The target is a sulfurtransferase from a Poribacteria bacterium, possibly a single domain of the full protein. Its site combines an acidic stretch, a pair of arginines and a small hydrophobic patch.

Target sequence: MKTPMDLVLEAKQEIPEVSVDELKGKLDRDDNLVLIDVREGEEFSQGCIPSAIHMSRGTLEFQIGSQVPNQDQEIVLYCAAGARSLLAAQSLEKMGYKSLFSVEGGFRQWLDEGYEVASVEY

The binder is an antibody Fv, with heavy chain (HC) and light chain (LC) each numbered sequentially: VH: QVQLQQSAAELARPGASVKMSCKASGYTGLSNNAHWVKQRPGQGLEWIGYINLLNGKTEYNQNFKDKTTLTADKSSSTAYMQLNSLTSEDSAVYYCARRESSIPFAYWGQGTLVTVSA VL: DIVLTQSPASLAVSLGQRATISCRASESVEYDYLNYLNWFQQTPGQPPKLLIYGALLLHSGVPARFSGSGSGTDFSLNIHPMEEDDTAMYFCQQTLKLPLTFGGGTKLEIK

Structure prediction before any mutation:
Amino acid sequence: MKTPMDLVLEAKQEIPEVSVDELKGKLDRDDNLVLIDVREGEEFSQGCIPSAIHMSRGTLEFQIGSQVPNQDQEIVLYCAAGARSLLAAQSLEKMGYKSLFSVEGGFRQWLDEGYEVASVEY
Amino acid sequence: QVQLQQSAAELARPGASVKMSCKASGYTGLSNNAHWVKQRPGQGLEWIGYINLLNGKTEYNQNFKDKTTLTADKSSSTAYMQLNSLTSEDSAVYYCARRESSIPFAYWGQGTLVTVSA
Amino acid sequence: DIVLTQSPASLAVSLGQRATISCRASESVEYDYLNYLNWFQQTPGQPPKLLIYGALLLHSGVPARFSGSGSGTDFSLNIHPMEEDDTAMYFCQQTLKLPLTFGGGTKLEIK
Repeated sequence: MKTPMDLVLEAKQEIPEVSVDELKGKLDRDDNLVLIDVREGEEFSQGCIPSAIHMSRGTLEFQIGSQVPNQDQEIVLYCAAGARSLLAAQSLEKMGYKSLFSVEGGFRQWLDEGYEVASVEY
Repeated sequence: QVQLQQSAAELARPGASVKMSCKASGYTGLSNNAHWVKQRPGQGLEWIGYINLLNGKTEYNQNFKDKTTLTADKSSSTAYMQLNSLTSEDSAVYYCARRESSIPFAYWGQGTLVTVSA
Repeated sequence: DIVLTQSPASLAVSLGQRATISCRASESVEYDYLNYLNWFQQTPGQPPKLLIYGALLLHSGVPARFSGSGSGTDFSLNIHPMEEDDTAMYFCQQTLKLPLTFGGGTKLEIK
């Protein structure tokens, strides 16, 4: 029987990852990417990475098509620590999205590095 | 190639203070947090704290809060640790360590030996 | 504080055999399905060297005979086959909660 960690390790073999430092560089250069926060709404409301679009993992597959119709678009996904976003990226890969990255370390590592956080109002 | 270069060994008397440094060179992809770790001869490792070189934030192990002061000079990529009110219990090797992006404690300095003797 | 208890404190293993070192945490080091548990090797006079991070992930340049296992509160470092160069102290470390803490260490030597 596979554990959650088994699934994460399998996903790490399939989905390329970027560090929070690499993501910071991409955002500072204004690279053409879509940054998706797949955390739960309660997590997102406490703050997020600047420029992130919220699509919780539970609804991601139903929202992504209208928000990112071009399947060649670079998409970077993050969650709290990097596990959920790997699994989310696998799901999008099955839908035909071709340029997917997961943020290793997630929002926890972003905060730990001291990078700026965007506020979510209301 | 990343190197963490620590300052030379210190010999001090009880009650004195010492200040040591940890300078990164060949810097690429290093975390903003510089960690400090104590190891007494033949013994285990004890985390002292860290300083964030981007914003100056510090976090201390409560056991070292009154013993240590962490500072940094961002322009030279150098972290400093000052030990105050030295006793024989402070005789140890002190390491600095840093994360390489997503890999925790990937880089360690060579250590600074502090010897406290009457 | 999360206390890490390593066992055994000392271990002698014949060349080519399996060495297993245990690390038990006083509370879970799991956050969001990931474990914040690392393993280090230290030879005398040298700084610690990272072997395993995230409980399971082999650091670059570390031989494949090293492996990690476990989750939550119970973790193991395995070395198979044991080689002469593996004589060292081994430490686990948690990085989930401040203060960061290390296990007390395990001395591994050739039988």

Initially the HC faces target Glu104, Asp112 and Glu113, while the LC covers Met5, Ala80, Ala81, Ala83, Arg84 and Arg108. Binder residues carry a chain label below, and target residues do not. All structures and effects on binding are computed, and none has been tested experimentally. Each variant is built on and compared with the reference, the best design so far.

## Variant 1

Changing HC serine 102 to isoleucine, LC leucine 34 to proline and LC leucine 57 to isoleucine is predicted to be deleterious. HC Ile102 has no hydroxyl to hydrogen-bond with Glu104. LC Pro34 keeps Ala81 and Ala83 but misses Met5, and LC Ile57 leaves Lys12. Any of these losses could contribute.

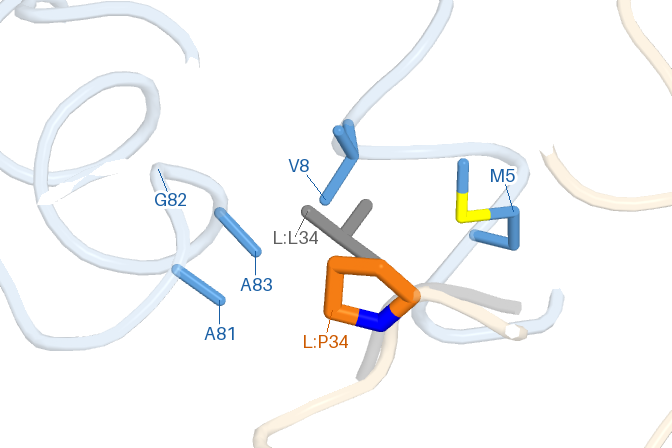
LC leucine 34 to proline near Met5, Ala81 and Ala83, with the old side chain gray, the new one orange and target residues blue. The close-ups each come from a single predicted structure, whose polar contacts are dashed; the text goes by what most predictions agree on, which may be fewer bonds.

## Variant 2

With LC tyrosine 33 to tryptophan, LC leucine 56 to alanine and LC leucine 96 to isoleucine, the ranking is essentially unchanged. The larger LC Trp33 packs against Pro4 and Leu87, perhaps offsetting the contacts with Met5 and Leu9 lost at LC 56. The backbone hydrogen bond from LC 96 to Arg108 persists. The starting design remains the reference.

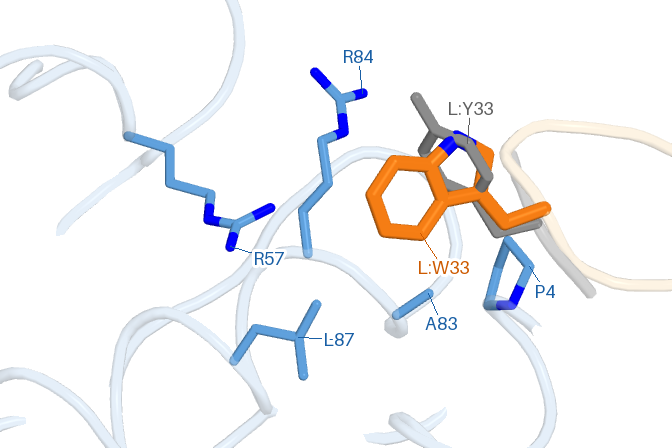
LC tyrosine 33 to tryptophan beside Pro4, Ala83 and Leu87.

## Variant 3

The calculation favors HC leucine 30 to threonine with LC leucine 96 to aspartate. LC Asp96, in CDR-L3, adds a salt bridge with Arg108 to the existing backbone bond, a plausible source of the gain. HC Thr30 only grazes Asp21, while HC Arg99 trades its Asp112 salt bridge for Asp21 and Glu113. Both changes enter the reference.

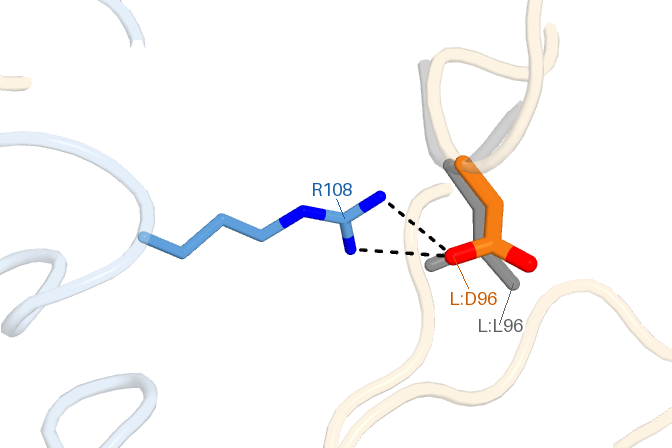
LC leucine 96 to aspartate next to Arg108.

## Variant 4

HC serine 102 to lysine plus LC aspartate 96 to lysine ranks far lower. No reliable binding mode emerges, so the new contacts are unknown. Repulsion is plausible, since LC Lys96 puts a positive charge where aspartate paired with Arg108, but replacing the HC serine that bonded to Glu104 may also matter.

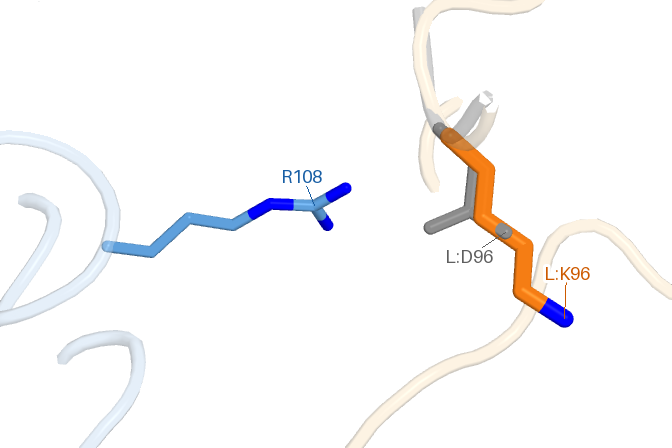
LC aspartate 96 to lysine near Arg108, overlaid on the reference pose.

## Variant 5

HC threonine 30 to lysine and HC arginine 99 to lysine are together expected to help. The longer HC Lys30 packs against Asp21. HC Lys99, in CDR-H3, keeps both salt bridges, although it gives up packing with Gln109. Extra positive charge probably suits this acidic surface, and both lysines are carried forward.

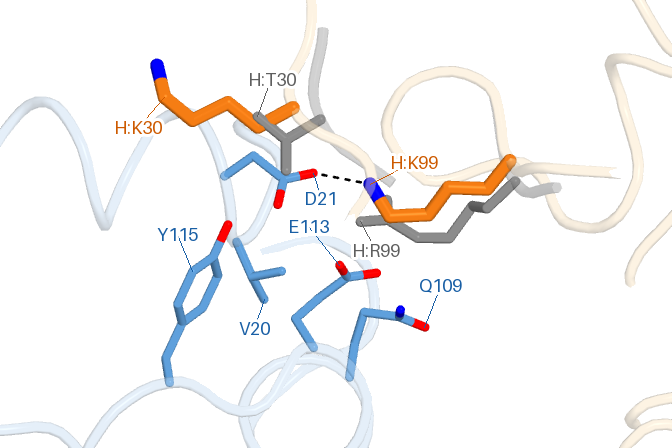
HC threonine 30 to lysine and HC arginine 99 to lysine, with Asp21, Gln109 and Glu113.

## Variant 6

The combination of HC leucine 54 to histidine, LC tyrosine 31 to methionine and LC tyrosine 36 to glutamine is strongly disfavored by the calculation. HC His54 still rests on Tyr115. LC Met31 keeps Arg108 but loses Ala80 and Ala81, and LC Gln36 hardly reaches Arg108, suggesting that the broad rings cover this surface better. HC Lys99 also swaps Asp21 for Asp112.

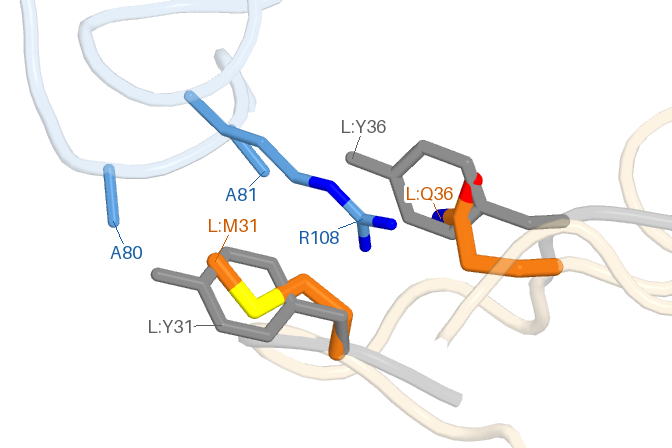
LC tyrosine 31 to methionine and LC tyrosine 36 to glutamine, with Ala80, Ala81 and Arg108.

## Variant 7

A variant with HC glutamate 100 to lysine, LC asparagine 35 to tyrosine and LC threonine 95 to histidine ranks higher. The contacts do not explain why: only LC His95 brushes the target, at Arg108, and HC Lys30 loses its packing with Asp21. The charge reversal at HC 100 might complement the acidic surface from a distance. All three changes join the reference.

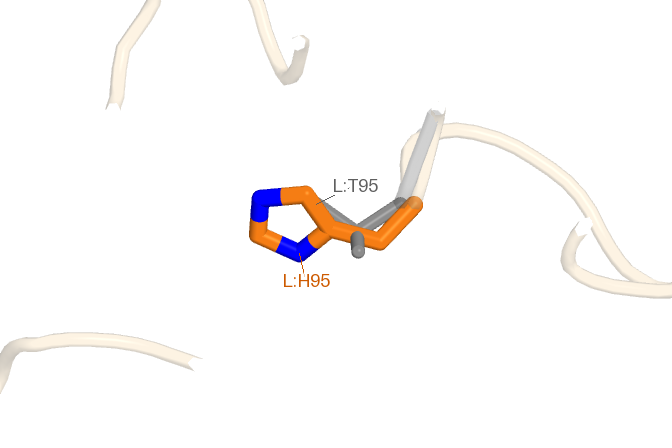
LC threonine 95 to histidine, with no target residue close enough to draw.

## Variant 8

LC leucine 34 to glycine with LC tyrosine 53 to phenylalanine is expected to hurt considerably. Without a side chain, LC Gly34 abandons Met5, Ala81 and Ala83, probably the main cost. The framework residue LC 53 loses its marginal contact with Glu104, and the hydrogen bond from HC Ser102 to that glutamate also disappears.

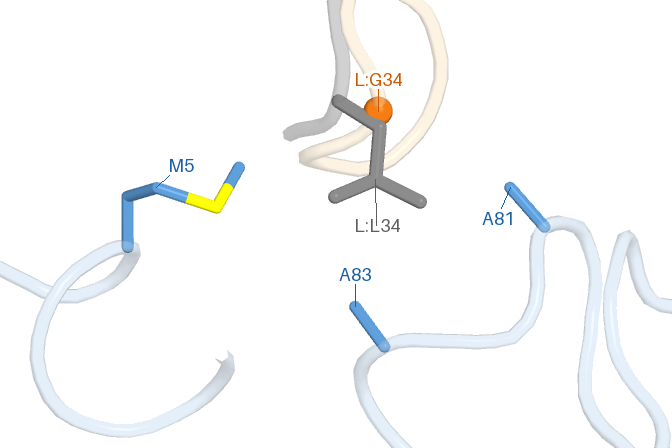
LC leucine 34 to glycine beside Met5, Ala81 and Ala83.

## Variant 9

Changing HC asparagine 32 to tyrosine and HC serine 102 to asparagine lowers the ranking sharply. HC Asn102 preserves the Glu104 hydrogen bond and adds packing with Ser19. The likelier culprit is in CDR-H1, where HC Tyr32 lies against Tyr115 and forfeits the asparagine's network of hydrogen bonds with Glu113.

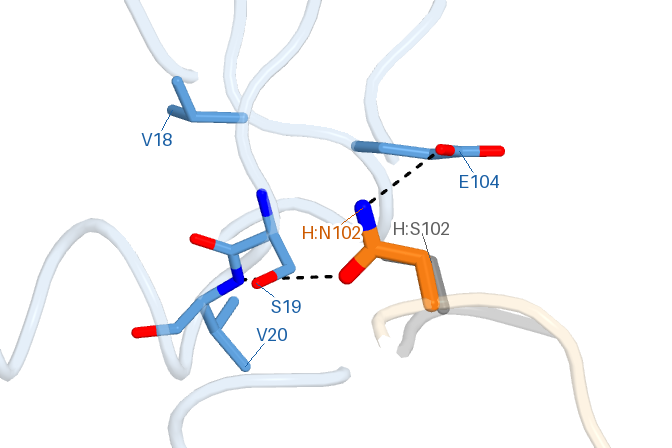
HC serine 102 to asparagine near Ser19 and Glu104.

## Variant 10

LC leucine 34 to serine and LC aspartate 96 to tyrosine are jointly predicted to be highly deleterious. Small, polar LC Ser34 loses Met5 and only skims Ala81 and Ala83. LC Tyr96 retains the backbone bond to Arg108 but cannot form a salt bridge. New packing of LC Tyr35 on Met5 apparently does not compensate.

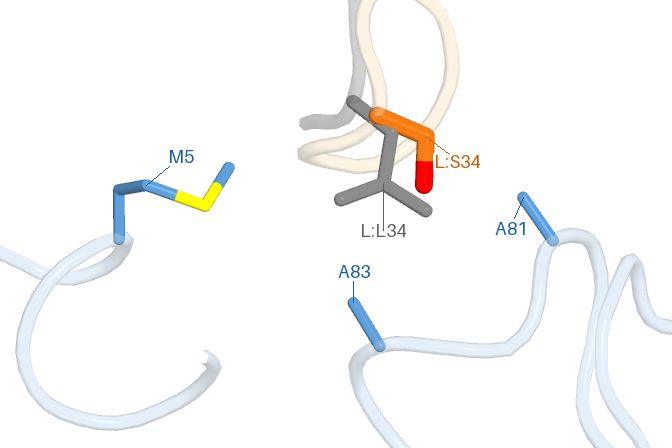
LC leucine 34 to serine beside Met5, Ala81 and Ala83.

## Variant 11

The calculation disfavors HC lysine 30 to tyrosine with HC asparagine 32 to lysine. HC Tyr30 makes only glancing contacts. HC Lys32 gains a salt bridge with Asp21 and a hydrogen bond to Tyr115, but keeps only its backbone bond and packing with Glu113. The compact amide may fit better here, though the lost charge at HC 30 could also count.

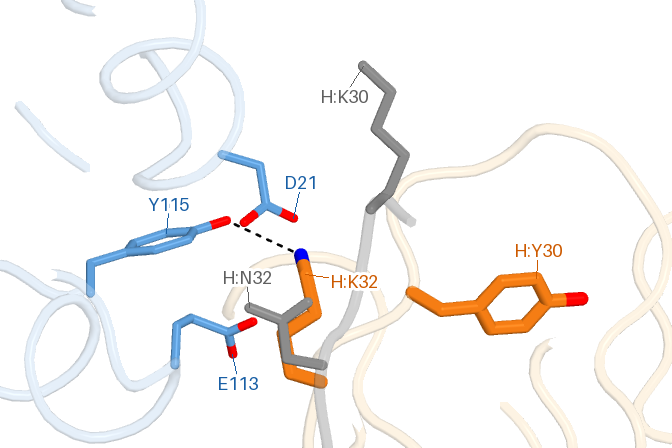
HC lysine 30 to tyrosine and HC asparagine 32 to lysine, with Asp21, Glu113 and Tyr115.

## Variant 12

Restoring two starting residues, HC lysine 30 to leucine and LC aspartate 96 to leucine, ranks much lower. LC Leu96 holds Arg108 by the backbone bond alone, without the salt bridge. HC Leu30 stays marginal to Asp21, but HC Lys99 moves from Asp21 and Glu113 to Asp112, so charge pairing changes on both chains.

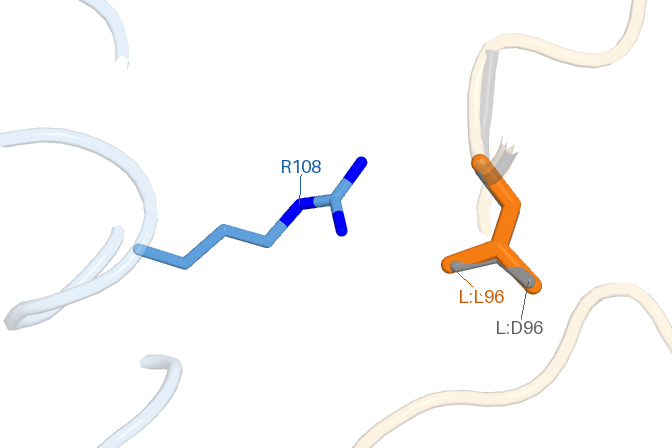
LC aspartate 96 to leucine next to Arg108.

## Variant 13

Pairing HC lysine 30 to leucine with LC tyrosine 36 to phenylalanine is expected to hurt. LC Phe36 packs on Arg108 as the tyrosine did, though it lacks the hydroxyl. HC Leu30 is out of contact, and HC Lys99 again shifts to Asp112, hinting that position 30 influences its neighbor's partners.

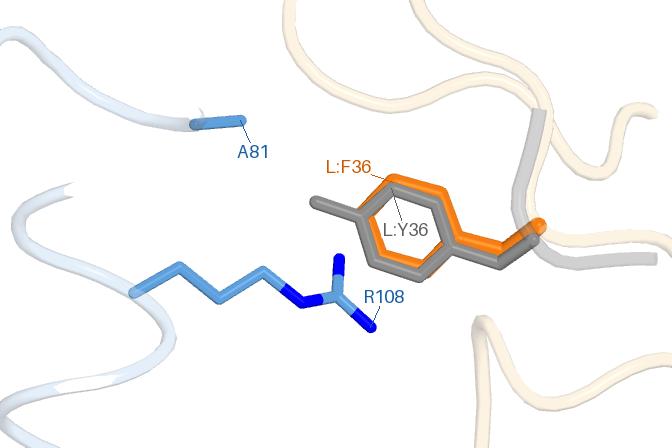
LC tyrosine 36 to phenylalanine near Ala81 and Arg108.

## Variant 14

LC aspartate 32 to proline, LC tyrosine 36 to proline and LC aspartate 96 to asparagine together rank far lower. The complex cannot be modeled with confidence. The changes remove the acids that paired with Arg84 and Arg108 and a ring that packed on Arg108, and two prolines may distort CDR-L1.

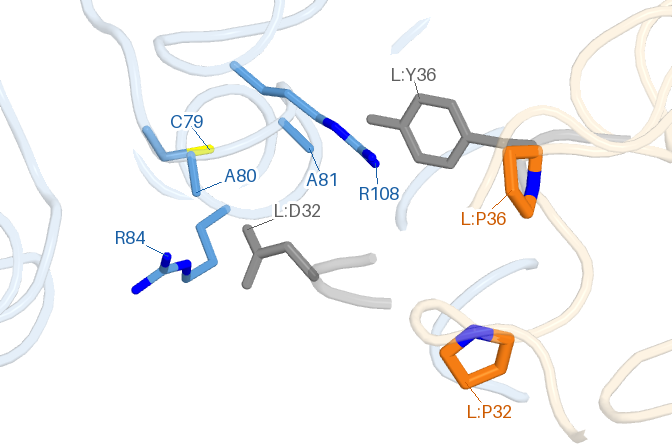
LC aspartate 32 to proline and LC tyrosine 36 to proline near Ala80, Arg84 and Arg108, overlaid on the reference pose.

## Final design and target preferences

Variant 7 is the best overall and ranks far above the start, with a confidently predicted interface. It carries HC Lys30, Lys99 and Lys100, and LC Tyr35, His95 and Asp96.

Final sequence: VH: QVQLQQSAAELARPGASVKMSCKASGYTGKSNNAHWVKQRPGQGLEWIGYINLLNGKTEYNQNFKDKTTLTADKSSSTAYMQLNSLTSEDSAVYYCARKKSSIPFAYWGQGTLVTVSA VL: DIVLTQSPASLAVSLGQRATISCRASESVEYDYLYYLNWFQQTPGQPPKLLIYGALLLHSGVPARFSGSGSGTDFSLNIHPMEEDDTAMYFCQQHDKLPLTFGGGTKLEIK

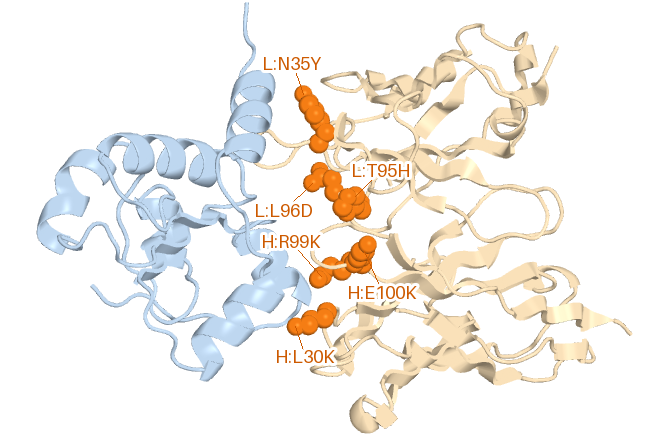
The final complex, with the target pale blue, the binder pale orange and side chains that differ from the start as orange spheres.

Because changes come in groups, preferences at single positions are inferences. On the HC, the predictions favor positive charge toward the acidic surface, with HC Lys99 bridging Asp21 and Glu113 and lysines at HC 30 and 100 in support. Small polar residues supply the hydrogen bonds: HC Asn32 and Asn52 to Glu113, HC Asn33 to Asp112, and HC Ser102 to Glu104.

On the LC, they favor acids opposite the arginines: LC Asp96 at Arg108, and LC Asp32 at Arg84 despite nearby Glu43. Tyrosines at LC 31 and 36 pack on Arg108, and LC Leu34 covers Met5, Ala81 and Ala83. The calculation argues against neutral or positive residues at LC 96, smaller side chains at LC 34, larger ones at HC 32, leucine at HC 30 and prolines in CDR-L1.